Nanobody edits at a helix and strand of an Ada DNA repair domain

An isoleucine projecting from a helix marks the site on the target, an Ada DNA repair metal-binding domain-containing protein from Pontibacterium. The binder is a nanobody (VHH). Nothing here is measured experimentally: all structures and binding effects are computational predictions.

Target sequence: MPSIQEMREAVKKRDASMDGLFFYGVVTTGIVCKPSCSSRSAKPENLRFFADMEAASIVGFRPCKRCQPA

Starting nanobody: QVQLQESGGGLVQAGGSLRLSCAKSGRTSGISNVGWFRQAPGKEREFVAAISWSTGKTNYADSVKGRFTILRDKGMNTAYLQMNSLEPEDTAVYYCAAVFEIEPGFYLPDFWGQGTQVTVSS

Computed backbone of the complex, before any changes:
Amino acid sequence: MPSIQEMREAVKKRDASMDGLFFYGVVTTGIVCKPSCSSRSAKPENLRFFADMEAASIVGFRPCKRCQPA
Amino acid sequence: QVQLQESGGGLVQAGGSLRLSCAKSGRTSGISNVGWFRQAPGKEREFVAAISWSTGKTNYADSVKGRFTILRDKGMNTAYLQMNSLEPEDTAVYYCAAVFEIEPGFYLPDFWGQGTQVTVSS
């Protein structure tokens, strides 16, 4: 599991090598994405990190239709 | 270590009701949310419902909205899934799952119970 700092950096860079290692949610939209998602950037404080998609679902996030992280 | 134990499954006629329980034990501090998933034979596991442990905020899959209600009792360390107006399509093994927030904004892999069978007959 990457550190929070590593996950933030991967999201900022849209780093596809991290896809499948973690998922991130954006609290303002309620959407969970994979690290390489092309959606617009969110502020770091609005990011939440999940080890898998089931955790994201339980916390209340829905999968992004653009990157289809599931 | 967290342990989750489901109970309350069984056989029920269409239109009937069941209430599932998920008792949490062990090291339960830090659990942020508890939810239910289900898996029917030959199908992928699907999300059913979840509740925030601290706030009580709920979320439901579209297929169960209006029929199922998730509840929690903090004193009993237990979540409940009240299932009304059951249909044969609700037949599945129902799993309770819990998520830890180890740090603000960082969620570990979920913990799962063993599952309880719900069978809805015509």

Numbering is sequential along each chain and follows no antibody scheme. The isoleucine, target Ile58, is surrounded by binder Asn33 (CDR1), Phe37 (framework), Ala50 (CDR2) and Val99 (CDR3). Nearby, CDR3 residues Gly105 and Tyr107 pair with the target backbone around Phe49. Each variant is made from the current lead, initially the starting nanobody.

Our calculations indicate that Ser32Met with Asn59Glu strongly disfavors complex formation. In CDR1, Ser32 has no stable target contact, whereas Asn59 in CDR2 hydrogen-bonds to the backbone of target Ser57. The variant cannot be placed reliably. Glutamate may be unable to replace the amide as a hydrogen-bond donor, but the edits are not separated.

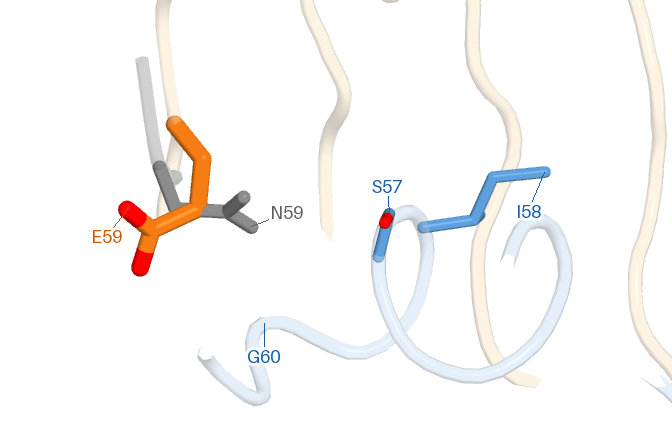
Asn59Glu near target Ser57, Ile58 and Gly60, with the old side chain gray, the new one orange and target residues blue. Each close-up shows one of several predicted models, with close polar atoms joined by dashes; the text goes by what most predictions agree on, which may be fewer bonds.

Relative to the current lead, Glu103Ile, Leu108Met and Pro109Tyr in CDR3 make a poorer predicted binder. Ile103 and Met108 turn glancing contacts into packing against target Ile4 and Ala51, respectively, and position 109 trades target Ala51 for Asp52 and Glu54. Binder Asn33 loses its hydrogen bond to the target Ile58 backbone, but with so much added packing, the contacts do not clearly explain the decline.

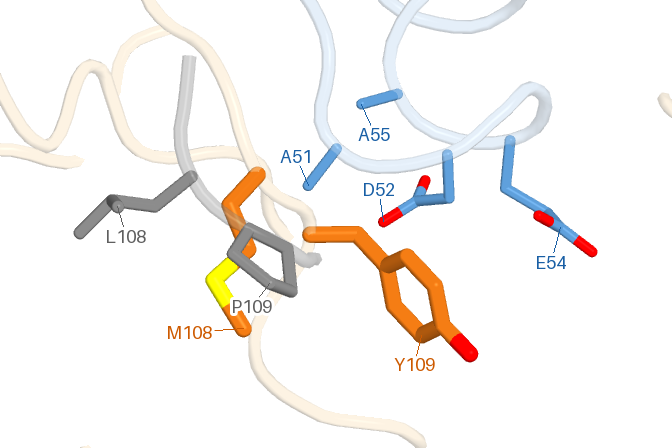
Pro109Tyr and Leu108Met beside target Ala51, Asp52, Glu54 and Ala55.

Against the current lead, the combination of Val34Tyr, Phe106His and Asp110Ser is predicted to lose heavily on binding. No dependable complex emerges. Serine would remove a negative charge near target Asp52, but any benefit may be outweighed by a more polar ring against target Met1 and Met7, or by bulk at binder position 34, which originally just grazes target Ile58.

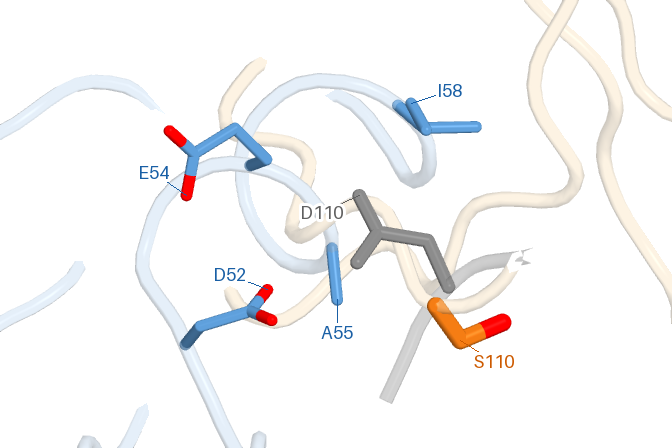
Asp110Ser, laid onto the earlier design's pose, with target Asp52, Glu54, Ala55 and Ile58.

Applied to the current lead, Asn33Ser, Val99Met and Gly105Ala strongly disfavor modelled binding. In the lead, Asn33 contacts target Ile58 and Val59, Val99 rests against target Ala55 and Ile58, and Gly105 bonds to the target Phe49 backbone. The variant has no convincing placement, perhaps because helix and strand contacts are disturbed together.

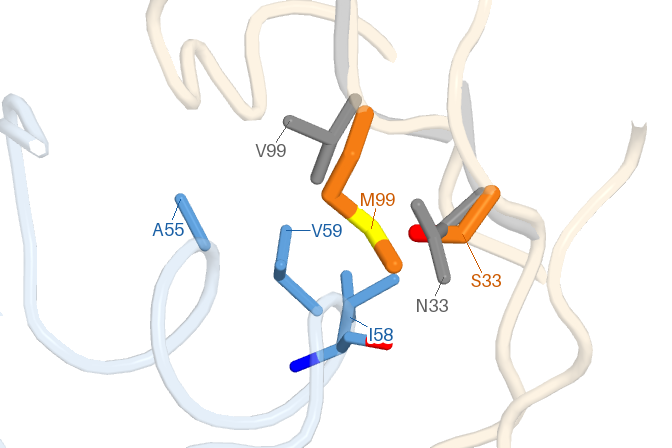
Asn33Ser and Val99Met, laid onto the earlier design's pose, with target Ala55, Ile58 and Val59.

Our calculations indicate that Pro109Lys favors complex formation. Proline touches target Ala51, whereas lysine lies along target Asp52, Glu54 and Ala55 and hydrogen-bonds to Asp52 through its backbone. Binder Phe106 gains packing and Asp110 no longer sits close to target Asp52, although binder Asn33 loses its hydrogen bond. Lysine plausibly suits this acidic patch by supplying a positive charge and the backbone NH that proline lacks. This variant becomes the current lead.

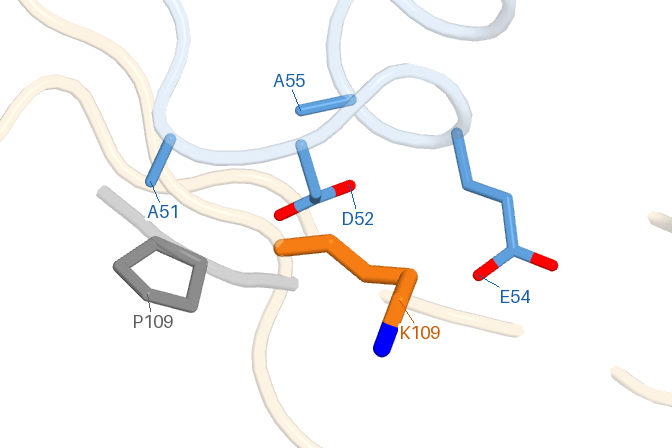
Pro109Lys beside target Ala51, Asp52, Glu54 and Ala55.

Relative to the current lead, Gly35Ile with Phe106Trp is expected to make a much poorer binder. Phe106 occupies a hydrophobic patch formed by target Met1, Ile4, Met7, Phe49, Phe50 and Ala51, and Gly35 in CDR1 skims target Ile58. Both edits add volume, so crowding could explain why no reliable complex is found.

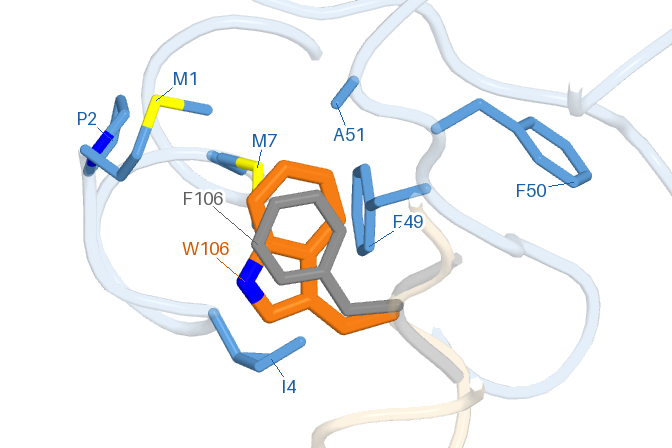
Phe106Trp among target Met1, Ile4, Met7, Phe49, Phe50 and Ala51.

Against the current lead, Asn59Leu with Leu108His likely wins on computed binding. Asn59, by now only loosely in touch with the end of the target helix, gives way to a leucine that settles against target Gly60. Position 108 loosens its contact with target Ala51, and binder Lys109 stops packing against target Asp52. Covering the glycine may supply the gain, though neither edit is isolated. Both are carried forward.

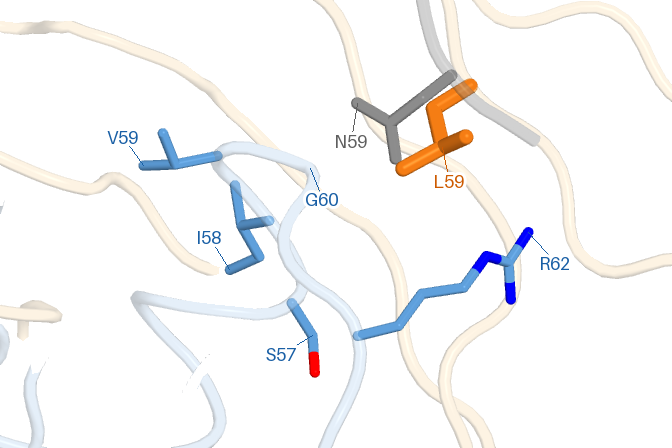
Asn59Leu near target Ser57, Ile58, Val59, Gly60 and Arg62.

Applied to the current lead, Val99Tyr and Tyr107Leu sharply disfavor predicted binding. The first puts a large ring where valine fits against target Ala55 and Ile58, and the second removes the ring lying across target Arg48, Phe50 and Val59. The variant's position is uncertain, so crowding and lost coverage remain only possible causes.

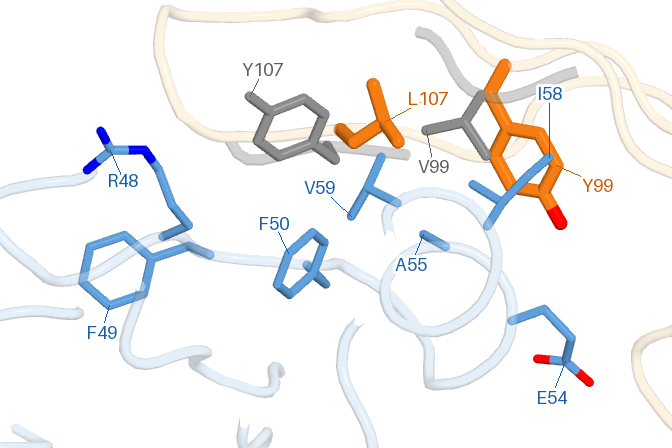
Tyr107Leu and Val99Tyr with target Arg48, Phe50, Ala55, Ile58 and Val59.

Our calculations indicate that Ala97Tyr with Val99Met strongly disfavors complex formation. In the lead, CDR3 residue Ala97 brushes target Ile58 while Val99 packs against it. As with the earlier replacements of Val99, no trustworthy complex results, suggesting little spare room against the helix.

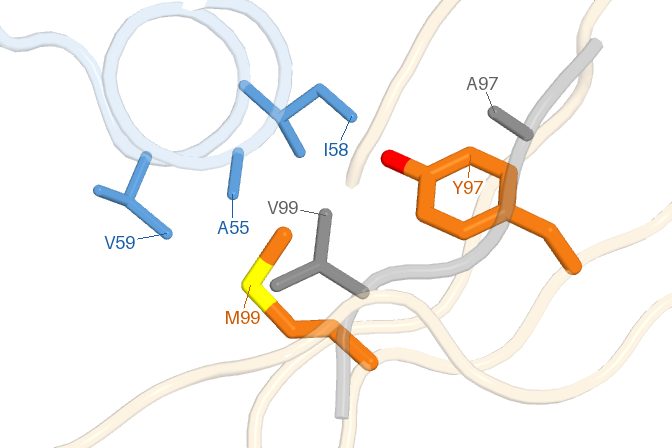
Val99Met and Ala97Tyr beside target Ala55, Ile58 and Val59.

Relative to the current lead, Leu59Ile, Gly105Tyr and Phe106Asn make a far poorer binder in the predictions. They reshape the side chain on target Gly60, replace the flexible glycine paired with target Phe49, and bring a polar amide to the hydrophobic patch. Any of these could contribute, and the variant has no well-defined binding mode to distinguish them.

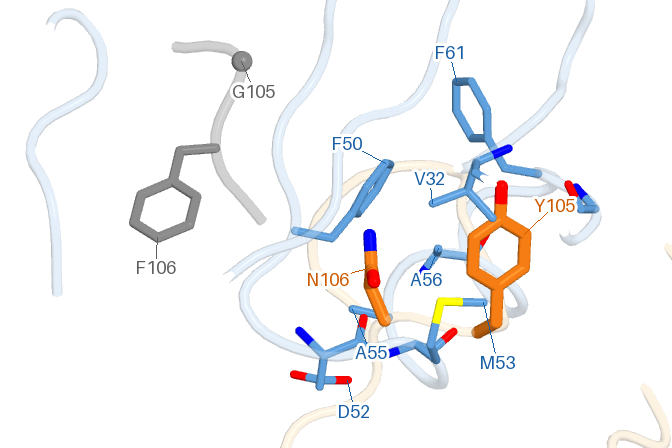
Phe106Asn and Gly105Tyr, laid onto the earlier design's pose, with target residues including Phe50, Asp52, Met53 and Phe61.

Against the current lead, Val34Ile, Phe106Tyr and Lys109Pro are expected to lose on binding by a wide margin. Ile34 still only grazes target Ile58, and Tyr106 keeps the partners of phenylalanine. Proline, however, gives up the backbone hydrogen bond to target Asp52 and the contact with Glu54, while binder Asn33 leaves target Val59. Reversal of the earlier lysine edit is the likeliest cause.

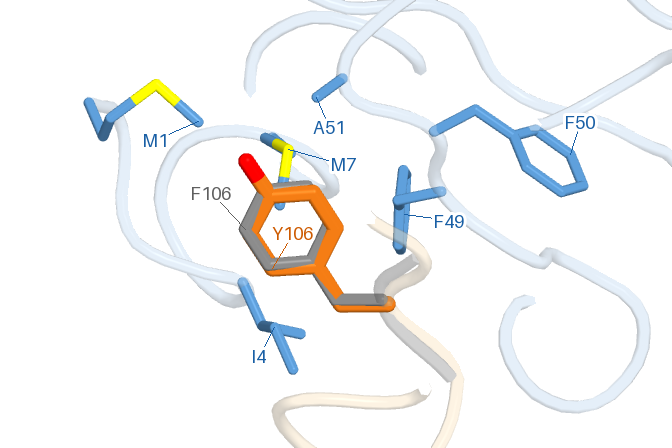
Phe106Tyr among target Met1, Ile4, Met7, Phe49, Phe50 and Ala51.

Applied to the current lead, Gly35Val, Phe106Ile and Tyr107Leu greatly disfavor computed binding. The variant adds bulk near target Ile58 and removes the neighboring rings that cover the target's N-terminal patch and strand. It cannot be positioned with confidence, leaving each edit's share unresolved.

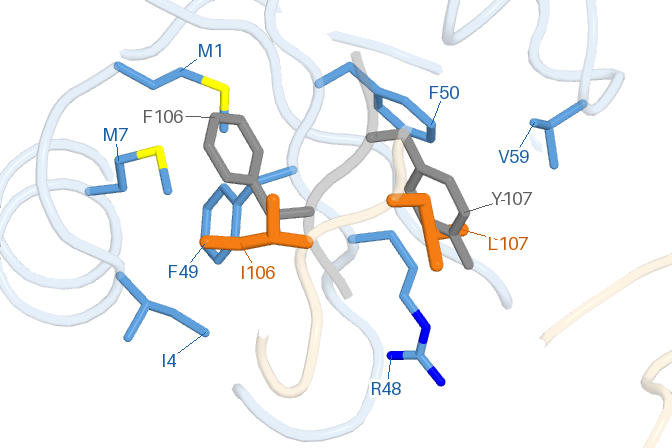
Phe106Ile and Tyr107Leu with target Met1, Ile4, Met7, Arg48, Phe49, Phe50 and Val59.

Our calculations indicate that Leu59Ala with Tyr107Phe strongly disfavors complex formation. Phe107 preserves the packing against target Arg48, Phe50 and Val59 and the backbone bonds to Phe49 and Ala51. Binder Ala59 no longer reaches target Gly60, which points to the shortened side chain, although a role for the missing hydroxyl is not excluded.

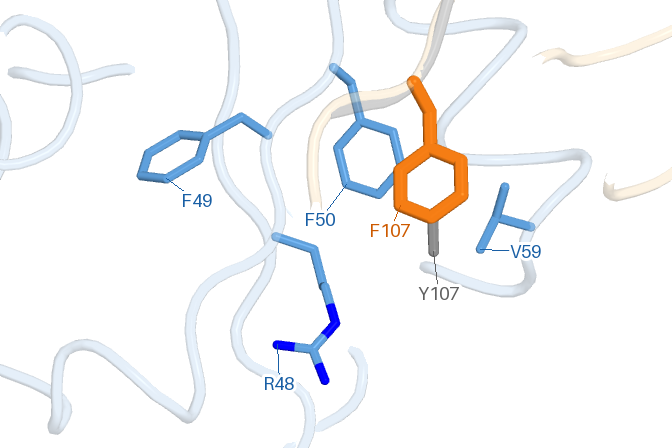
Tyr107Phe beside target Arg48, Phe49, Phe50 and Val59.

Relative to the current lead, Gly35Ile, Tyr107Leu and Lys109Leu make a much poorer modelled binder. Ile35 and Leu109 reach target Ile58, binder Arg45 gains a salt bridge to target Glu54, and binder His108 hydrogen-bonds to target Asp52. Leu107 keeps its backbone pairing but loses target Arg48 and Val59, while binder Asn33, Phe37 and Phe47 shed helix contacts. These losses, perhaps with that of the lysine's charge, appear to outweigh the gains.

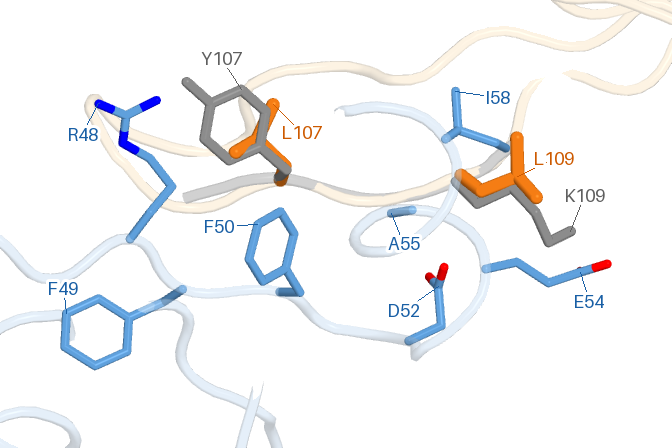
Tyr107Leu and Lys109Leu with target Arg48, Phe50, Asp52, Glu54, Ala55 and Ile58.

Against the current lead, Val34Phe, Phe106Tyr and Tyr107Phe likely tie on predicted binding. Phe34 stays at the margin of target Ile58, Tyr106 covers the hydrophobic patch except for target Met1, and Phe107 retains the contacts of tyrosine. The hydroxyl at 107 thus seems dispensable, further implicating Leu59Ala in the earlier loss. The current lead is unchanged.

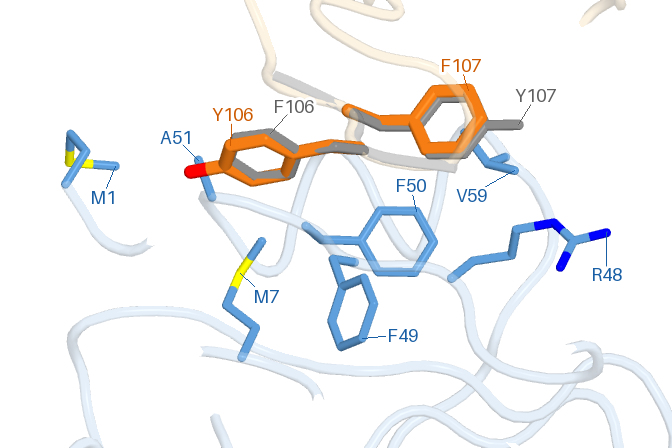
Phe106Tyr and Tyr107Phe with target Met1, Met7, Arg48, Phe49, Phe50, Ala51 and Val59.

Applied to the current lead, Phe106Val, His108Ala and Asp110Val favor predicted binding. Where Asp110 has no persistent contact, Val110 packs against target Glu54, Ala55 and Ile58 and takes over from binder Lys109 the backbone hydrogen bond to target Asp52. The lysine shifts from target Glu54 to Ala51 and Asp52. Val106 still reaches target Met1, Ile4, Met7 and Phe49, and binder Ala108 remains peripheral. Replacing a carboxylate with a nonpolar group beside an acidic surface plausibly helps, but no edit is tested alone. All three pass into the current lead.

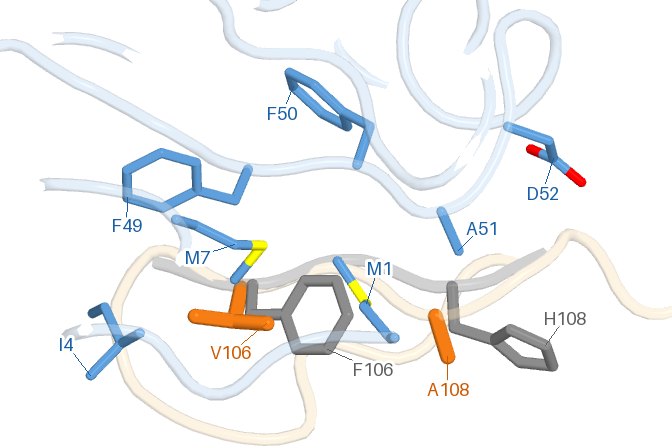
Phe106Val and His108Ala with target Met1, Ile4, Met7, Phe49, Phe50, Ala51 and Asp52.

Our calculations indicate that Asn33Lys, Leu59Gly and Gly105Ile strongly disfavor complex formation. Lys33 hydrogen-bonds to the backbone of target Val59 instead of Ile58. Ile105 keeps the strand pairing and packs against target Arg48 and Phe49, while binder Tyr107 loses that arginine. Gly59 leaves target Gly60 uncovered, echoing the alanine variant, though the other edits may share responsibility.

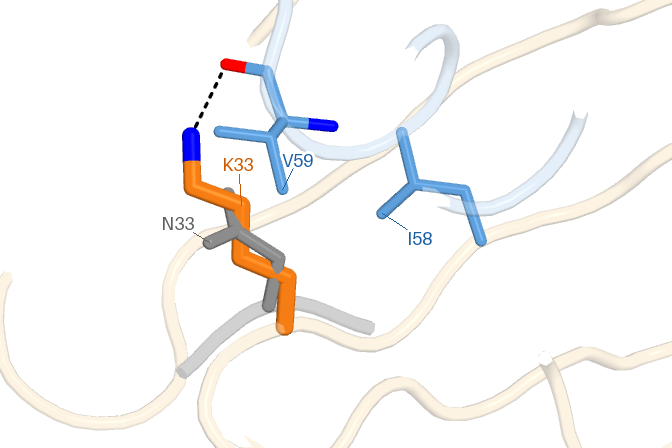
Asn33Lys beside target Ile58 and Val59.

The best design overall carries Asn59Leu, Phe106Val, Leu108Ala, Pro109Lys and Asp110Val. It is predicted to bind far better than the starting nanobody, through a confidently modelled interface.

Final nanobody: QVQLQESGGGLVQAGGSLRLSCAKSGRTSGISNVGWFRQAPGKEREFVAAISWSTGKTLYADSVKGRFTILRDKGMNTAYLQMNSLEPEDTAVYYCAAVFEIEPGVYAKVFWGQGTQVTVSS

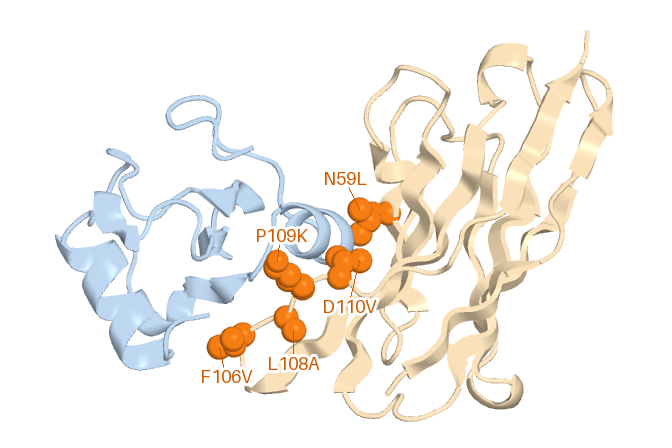
The whole final complex, with the target pale blue, the binder pale orange and side chains that differ from the start as orange spheres.

The predictions favor a close, largely nonpolar enclosure of target Ile58 by binder Asn33, Phe37, Phe47, Ala50, Val99 and Val110, with Asn33 also bonding to its backbone. At the ends of the helix, binder Trp112 meets target Glu54 and a leucine at binder position 59 covers target Gly60. Along the strand, they favor backbone pairing through binder Gly105 and an aromatic residue at 107, either tyrosine or apparently phenylalanine. Position 106 suits a hydrophobic side chain, which need not be aromatic. Near target Asp52 and Glu54, the preferred arrangement is lysine at 109, valine at 110 and a backbone NH available for hydrogen bonding.

Mostly on the evidence of combined edits, the predictions argue against enlarging binder positions 35, 97, 99 or 105, trimming 59 to alanine or glycine, placing histidine, asparagine or tryptophan at 106, removing the ring at 107, or restoring proline at 109. Added contacts alone do not ensure better predicted binding, particularly when existing helix and strand packing is given up in exchange.